The starting design was an 83-residue minibinder that lay with its first and third helices against the target, a helix-turn-helix domain-containing protein.

Target sequence: MTQDWYSIEQVAERLGLHVATVRGYVRDGRLNAVRIGKQYRVARADFEALTGRPADPGERERRLDVSAVLDVDGIDAETADRITTLLNGLPTGPRGKPVLHLHAVHDAERARLKVLTTGEARATAEVLRLVAALVEEETA

Starting binder: SKLEAVREWKGMLAKERAVAERDFSESPEVMANVDAYEKFLNKAENDEEGEYDEDDVKDIVWEKSMALVRAQYAYLLRKRAQQ

In silico complex, binder last:
């Protein structure tokens, strides 16, 4: 027997997120929820649409995900802009489900670029290889 | 909506085209990928007969974006090997 409804706390636990983050998703319309009394309830279908994964463990396919942080020291503003522009032009994934999340933080005063990434391993590796090549091109 | 999503991706692609023209203009493969991506988005924007639903567009956009990433990487490898 599968669970048909989830609380905000259960969604947060299953996603490894803070409850406040999940409430933000509901507020922003990224996650549908129904208020019943003082509690929000998330239908299984809406939870699965958010994650791109079945909520029921028996329907999972094998998946390899990665989390990585790139630190680039000694980066000039032009190279940092080039990388940031390329990353901001990438879609998040097929069918509106996130396959790849990328965040770039540029500290121009310290000449440092930090790229935070989570996503499917093959797509992440392709993007990381491009970023590395762009950094190496300008430092030689 | 599908149309709003297509217009948003066209905006993202315009940024990618600017980079390609600045840094990758000598790569016919990179420029061809940018052109194909733009051609698809224009087709999707004018898809009055409904050939593509929103999920079809997202899948194709993802594939073209990753093809562009691969072409850019290949160009940089070849350029480095020629130095």
């Amino acid at each position: 027997m599968t669970q048909d409804w989830y609380s905000i706390e259960q969604v947060a636990e299953r996603l490894g997120l803070h409850v406040a983050t999940v409430r933000g998703y509901v507020r922003d319309g990224r996650l549908n929820a129904v208020r019943i009394g003082k509690q929000y309830r998330v239908a299984r279908a809406d939870f699965e649409a958010l994650t791109g994964r079945p909520a029921d463990p028996g329907e999972r396919e094998r998946r390899l995900d990665v989390s990585a942080v790139l630190d680039v020291d000694g980066i000039d503003a032009e190279t940092a802009d080039r990388i940031t522009t390329l990353l901001n032009g990438l879609p998040t994934g097929p069918r509106g489900k996130p396959v790849l999340h990328l965040h770039a933080v540029h500290d121009a005063e310290r000449a440092r670029l930090k790229v935070l990434t989570t996503g499917e391993a093959r797509a992440t590796a392709e993007v990381l290889r491009l970023v590395a090549a762009l950094v190496e091109e300008e430092t030689a | 909506s599908k149309l709003e999503a297509v217009r948003e991706w066209k905006g993202m692609l315009a940024k990618e085209r600017a980079v390609a023209e600045r840094d990758f203009s000598e790569s016919p493969e990179v420029m061809a990928n940018v052109d194909a991506y733009e051609k698809f988005l224009n087709k999707a924007e004018n898809d009055e007969e409904g050939e593509y639903d929103e999920d079809d567009v997202k899948d194709i956009v993802w594939e073209k974006s990753m093809a562009l990433v691969r072409a850019q990487y290949a160009y940089l490898l070849r350029k480095r090997a020629q130095q």

Helix 1 ran along the target from Arg82 to Gly89. Helix 3 reached from the target loop around Pro91 and Arg95 across the helical face bearing Ala123, Leu130 and Leu134, ending in salt bridges to Glu136 and Glu137. All structures and binding outcomes here are predictions, with no measurements behind them.

The predicted annotation for K58D was affinity-enhancing. Lys58, in binder helix 3, had no steady target contact, whereas Asp58 lay against target Pro94 and Arg95. The pose shifted: binder Glu8 paired with Arg95, and binder Trp9 met Pro91 and Arg95, while Val61 left Pro91. An acid plausibly suited the nearby arginine, though the wider rearrangement may also have contributed. This mutant became the incumbent, the best design so far.

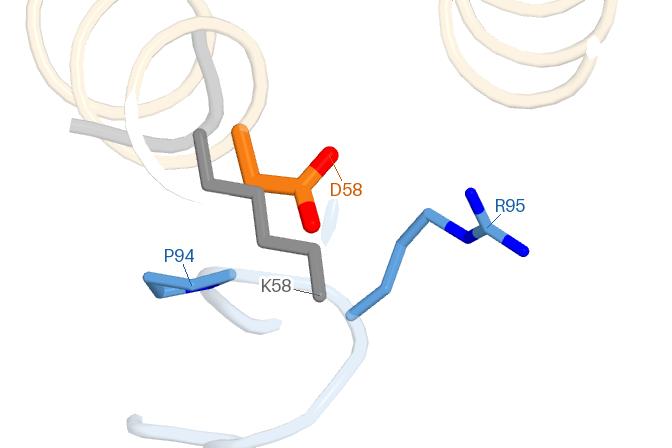
K58D beside target Pro94 and Arg95, with the old binder laid onto the new pose, the old side chain gray, the new one orange and target residues blue. Only one of the repeated predictions is pictured each time, with dashes for its possible hydrogen bonds; the text counts only contacts that most of the models share.

E16V was scored, and the verdict was a large predicted gain. Both side chains touched target Gly89 from helix 1, and neighbouring binder Lys15 lost its contact there. The contacts alone did not explain so large a change, but a small nonpolar group may suit a glycine surface better than an unpaired charge. The mutation was carried forward.

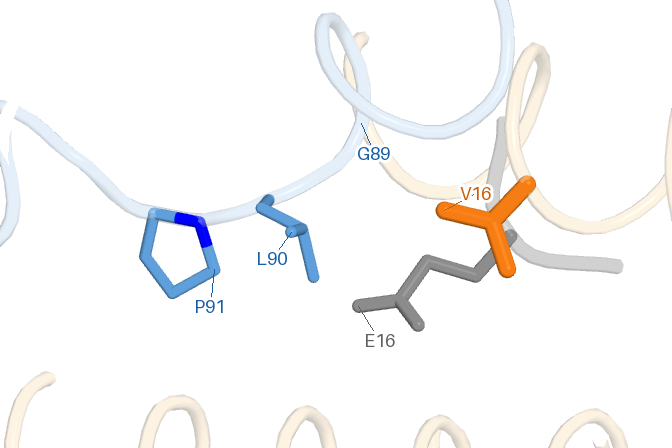
E16V beside target Gly89, Leu90 and Pro91.

Introduced into helix 3, D58Y+Y73Q gave a computed affinity that was conserved. Tyr58 exchanged contact with target Arg95 for the stretch from Pro91 to Pro94, while Gln73 kept Arg129 and Leu130 but lost Ala133. The pose shifted, breaking the salt bridges of binder Glu8 and Arg22. Gains and losses may have cancelled, and the incumbent stayed.

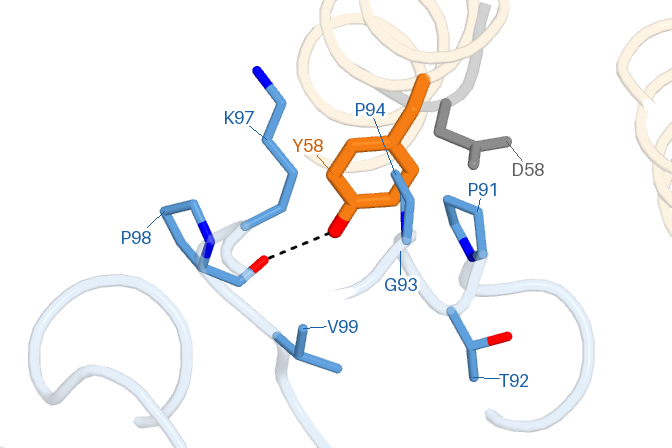
D58Y with target Pro91 to Pro94 and Lys97 to Val99.

D23Y was annotated as affinity-reducing in the prediction. Asp23, in helix 1, had formed a salt bridge with target Arg82. Tyrosine still touched that arginine but could not pair with its charge, the likely reason for the loss. The mutation was dropped.

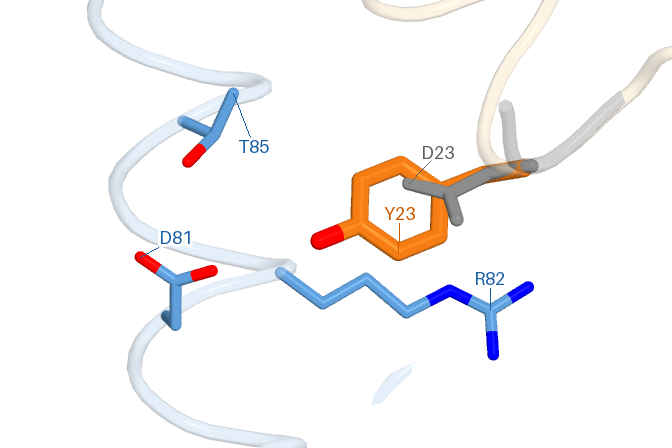
D23Y near target Asp81, Arg82 and Thr85.

Scoring A5Y returned a predicted gain. Ala5, in helix 1, had touched target Arg95, yet Tyr5 had no steady partner. Binder Trp9 added contacts with target Gly89 and Leu90, while Glu8 lost its bridge to Arg95. The benefit may therefore have been indirect, through the seating of Trp9. This mutant became the incumbent.

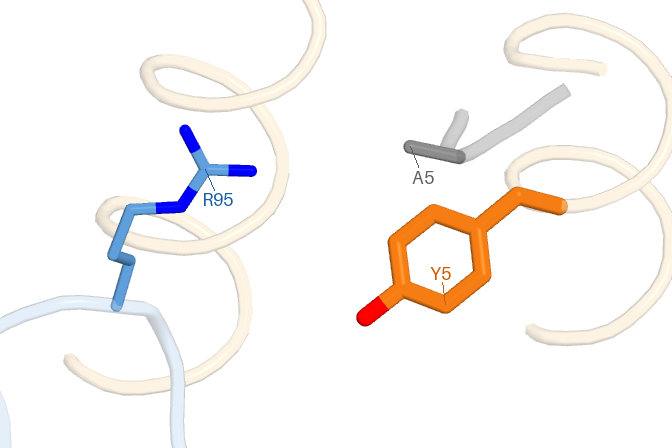
A5Y shown with target Arg95.

With W9T+W62Y in the binder, modelled affinity was compromised. In helix 1, Thr9 lost the tryptophan's hold on target Gly89, Leu90 and Pro91. In helix 3, Trp62 had covered target Pro91 to Pro94, Leu100 and Ala123, whereas Tyr62 met His18 and Val99. Losing either broad indole ring could have been costly, and the pair did not separate their effects. Neither was kept.

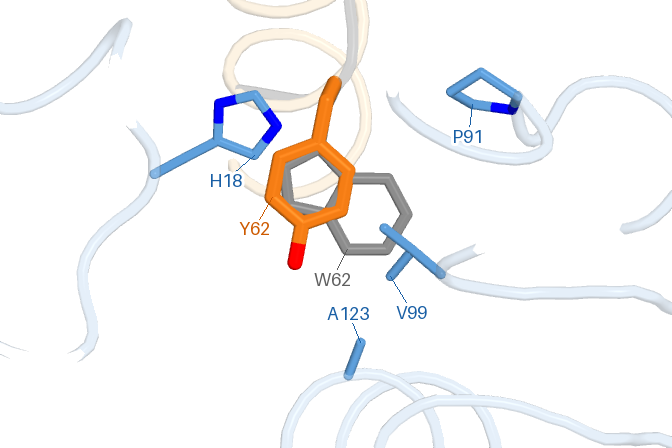
W62Y with target His18, Pro91, Val99 and Ala123.

The computed annotation for Y73E was affinity-neutral. This helix 3 position kept target Arg129 and Leu130, gave up Ala133 and gained a salt bridge to Arg129. Charge pairing may have compensated for the lost aromatic surface. The incumbent was unchanged.

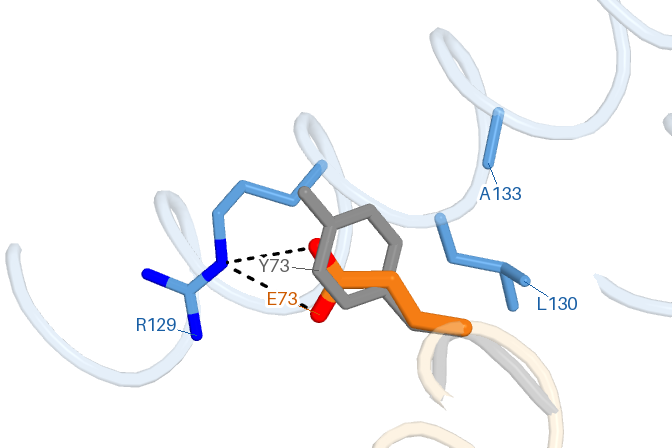
Y73E beside target Arg129, Leu130 and Ala133.

R80A was scored as a predicted loss. Arg80, near the end of helix 3, had bridged to target Glu136, and alanine made no lasting contact. Binder Asp55 and Asp59 picked up contacts with target Arg95, but these apparently did not replace the ion pair. Arg80 was retained.

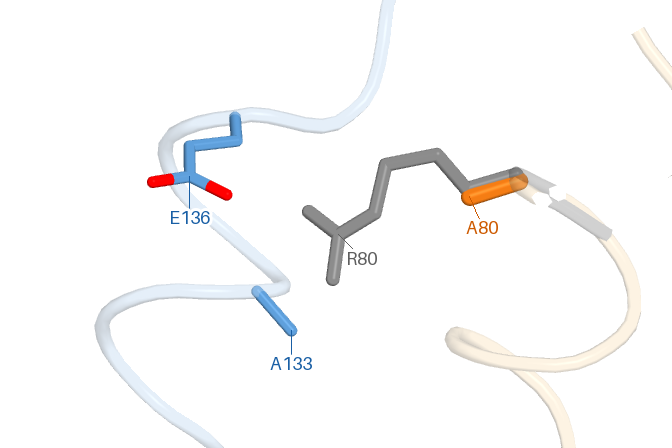
R80A near target Ala133 and Glu136.

Placed in helix 3, D55F left the expected affinity about the same. Asp55 had only grazed target Arg95, and phenylalanine found no steady partner, so there was probably little to lose and nothing new to bury. It was not adopted.

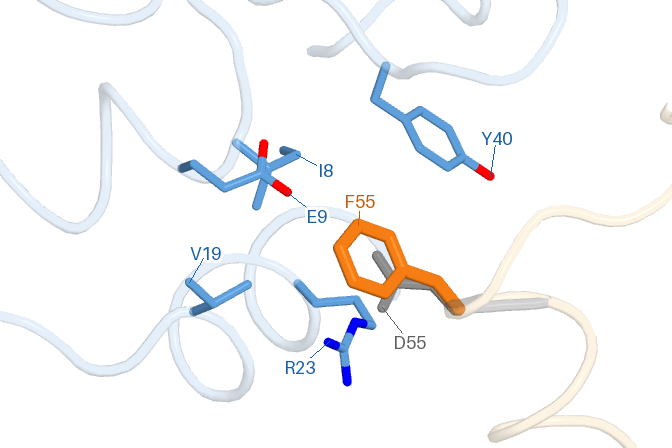
D55F with target Ile8, Glu9, Val19, Arg23 and Tyr40.

For M66E, the predicted annotation was strongly affinity-reducing. Met66, in helix 3, had rested against target Ala123 and Glu126. The mutant could not be placed reliably on the target, so its contacts were unknown. A reasonable inference is that a carboxylate was costly to bury there and was repelled by Glu126. Met66 stayed.

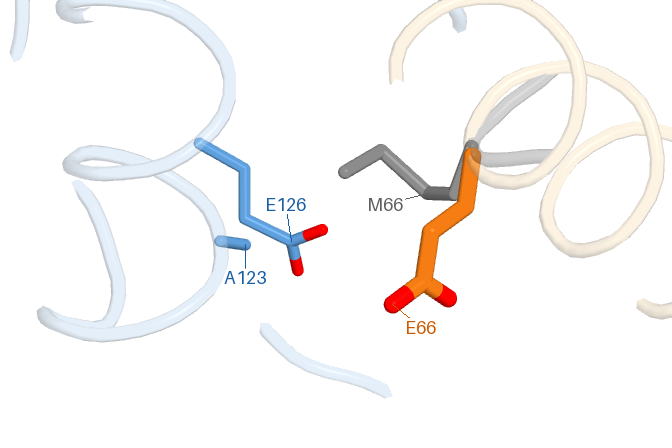
M66E laid onto the earlier design's pose, with target Ala123 and Glu126.

The verdict on V61W was a large predicted loss. Tryptophan touched target Pro91 from helix 3, as valine had, but adjacent binder Trp62 lost Gly93 and Pro94. The added bulk seemed to disturb its neighbour's fit against the target loop, and the mutation was discarded.

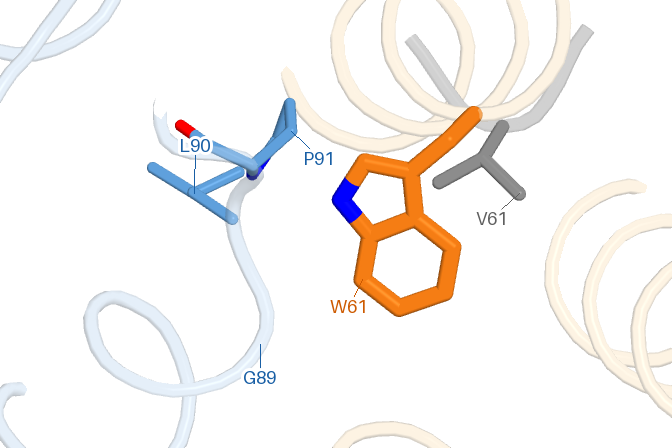
V61W beside target Gly89, Leu90 and Pro91.

Introduced together, M12K+D58K gave an improved computed affinity. Met12, in helix 1, had lain against target Asn88 and Gly89, whereas Lys12 hydrogen-bonded to the Asn88 backbone. Position 58 regained its original lysine and moved from target Pro94 to Arg95. That arginine also gained packing from binder Asp55, a salt bridge from Asp56 and a hydrogen bond to its backbone from Asp59. Neither mutation could be credited alone: given the earlier K58D result, Lys58 may have helped in this setting or simply been tolerated. Both entered the incumbent.

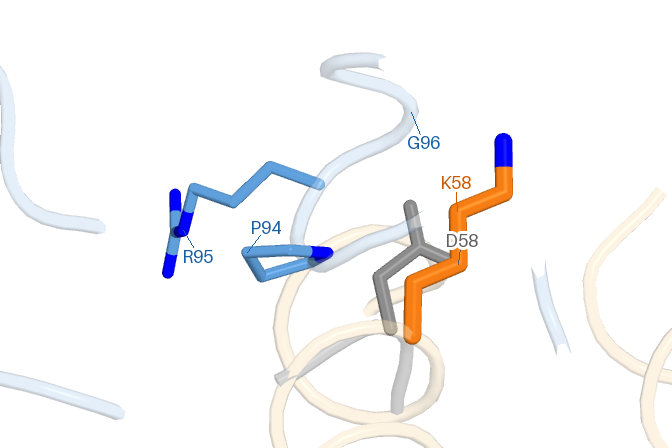
D58K with target Pro94, Arg95 and Gly96.

E51Q was annotated as neutral for predicted affinity. This binder loop position had no steady target contact with either side chain, consistent with its charge mattering little. The incumbent stood.

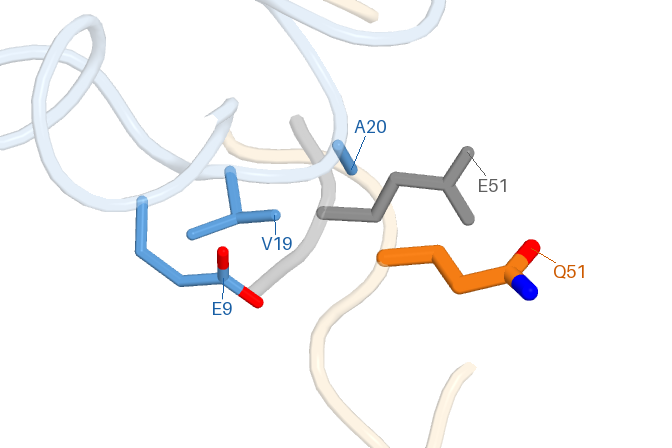
E51Q shown with target Glu9, Val19 and Ala20.

Scored alone, W62Y drew a verdict of predicted loss. Tyrosine kept target Pro91, Gly93 and Val99 but lost Thr92, Pro94, Leu100 and Ala123. The newly gained contacts of binder Asp55, Asp56 and Asp59 with Arg95 also disappeared. The smaller ring apparently could not span both target loop and helix, a cost seen here with binder Trp9 intact. Trp62 was retained.

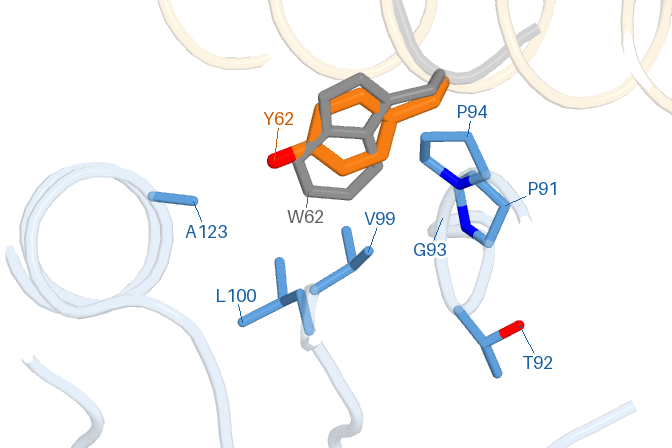
W62Y with target Pro91 to Pro94, Val99, Leu100 and Ala123.

Introduced into the binder loop, E49L conserved the modelled affinity. Neither glutamate nor leucine engaged the target steadily, so the added hydrophobic surface presumably went unused. It was not kept.

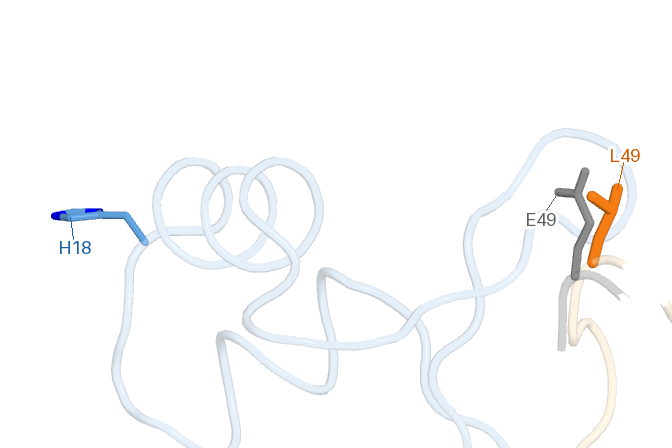
E49L shown with target His18.

The predicted annotation for D53S was affinity-neutral. Neither residue at this binder loop position held a target contact. Binder Asp56 lost its salt bridge to target Arg95, suggesting that this pair was dispensable. The incumbent remained.

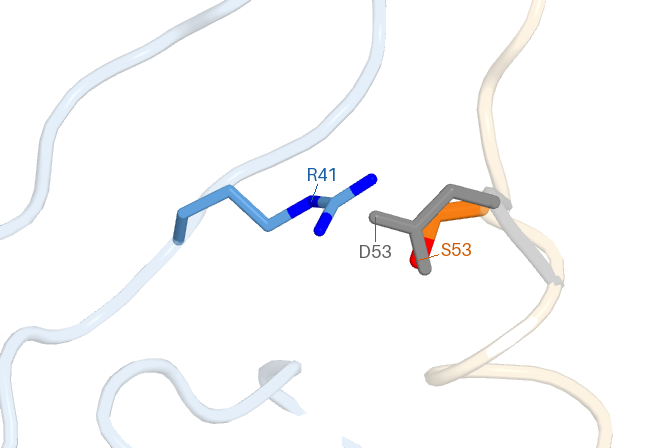
D53S shown with target Arg41.

R22K was scored, and the computed verdict was neutral. Arg22, in helix 1, had paired with target Asp81 while lying near the like-charged Arg82. Lysine paired with target Glu78 instead, and binder Val19 gained contact with Arg82. One ion pair seemed to substitute for another, and Arg22 stayed.

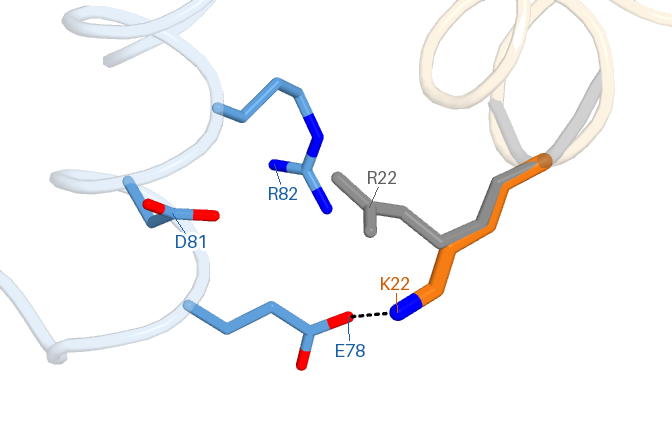
R22K beside target Glu78, Asp81 and Arg82.

With G50N in the binder loop, expected affinity was conserved. Neither glycine nor asparagine had a stable target partner, and the loop appeared to tolerate the added side chain. The mutation was not carried forward.

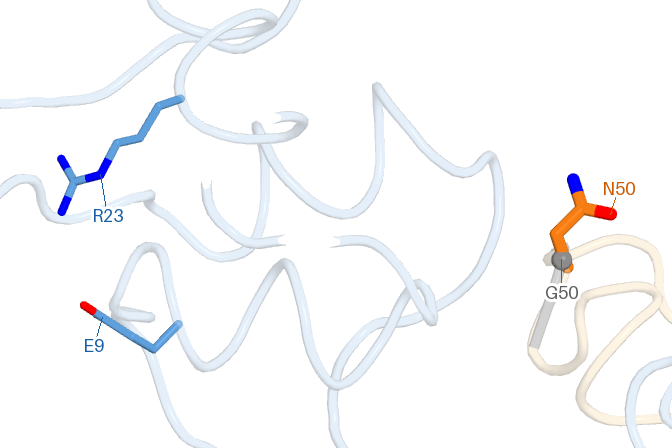
G50N shown with target Glu9 and Arg23.

The best design overall was the incumbent established by M12K+D58K. Since position 58 had returned to lysine, it differed from the start by A5Y+M12K+E16V. It was predicted to bind far better than the starting design, and its interface was modelled with confidence.

Final binder: SKLEYVREWKGKLAKVRAVAERDFSESPEVMANVDAYEKFLNKAENDEEGEYDEDDVKDIVWEKSMALVRAQYAYLLRKRAQQ

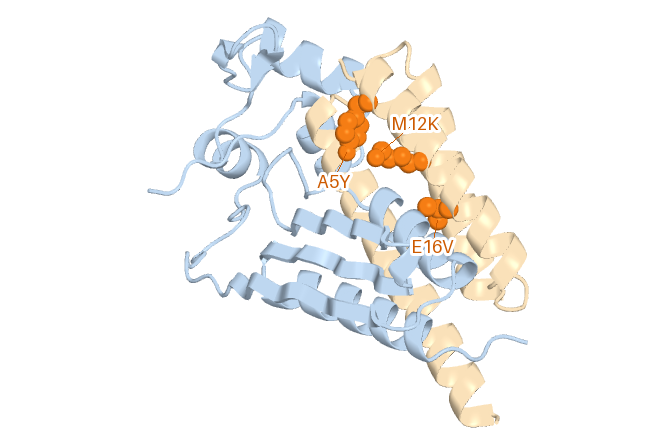
The whole final complex, with the target pale blue, the binder pale orange and side chains that differ from the start as orange spheres.

The predictions favored a binder that covered the target loop around Pro91 and the adjoining helical face with nonpolar side chains, flanked by ion pairs. The clearest preferences in the binder were tryptophan at 62, methionine over an acid at 66, a compact residue at 61, an acid at 23 for target Arg82 and a base at 80 for target Glu136. Binder Trp9, Val19, Val69 and Leu76 supplied further packing, and Arg70 and Lys79 further salt bridges, though none was tested alone.

In helix 1, the models strongly preferred valine to glutamate at 16 and also preferred tyrosine to alanine at 5, although neither held a steady target contact in the final complex. Lys12 was favored only as part of a pair, and position 58 showed no single preference. The mutations tried at binder positions 22, 55 and 73 and in the loop from 49 to 53 made little difference. The changes to avoid, by these predictions, were shrinking Trp62, crowding it from position 61, putting an acid at 66 and removing the charge at 23 or 80.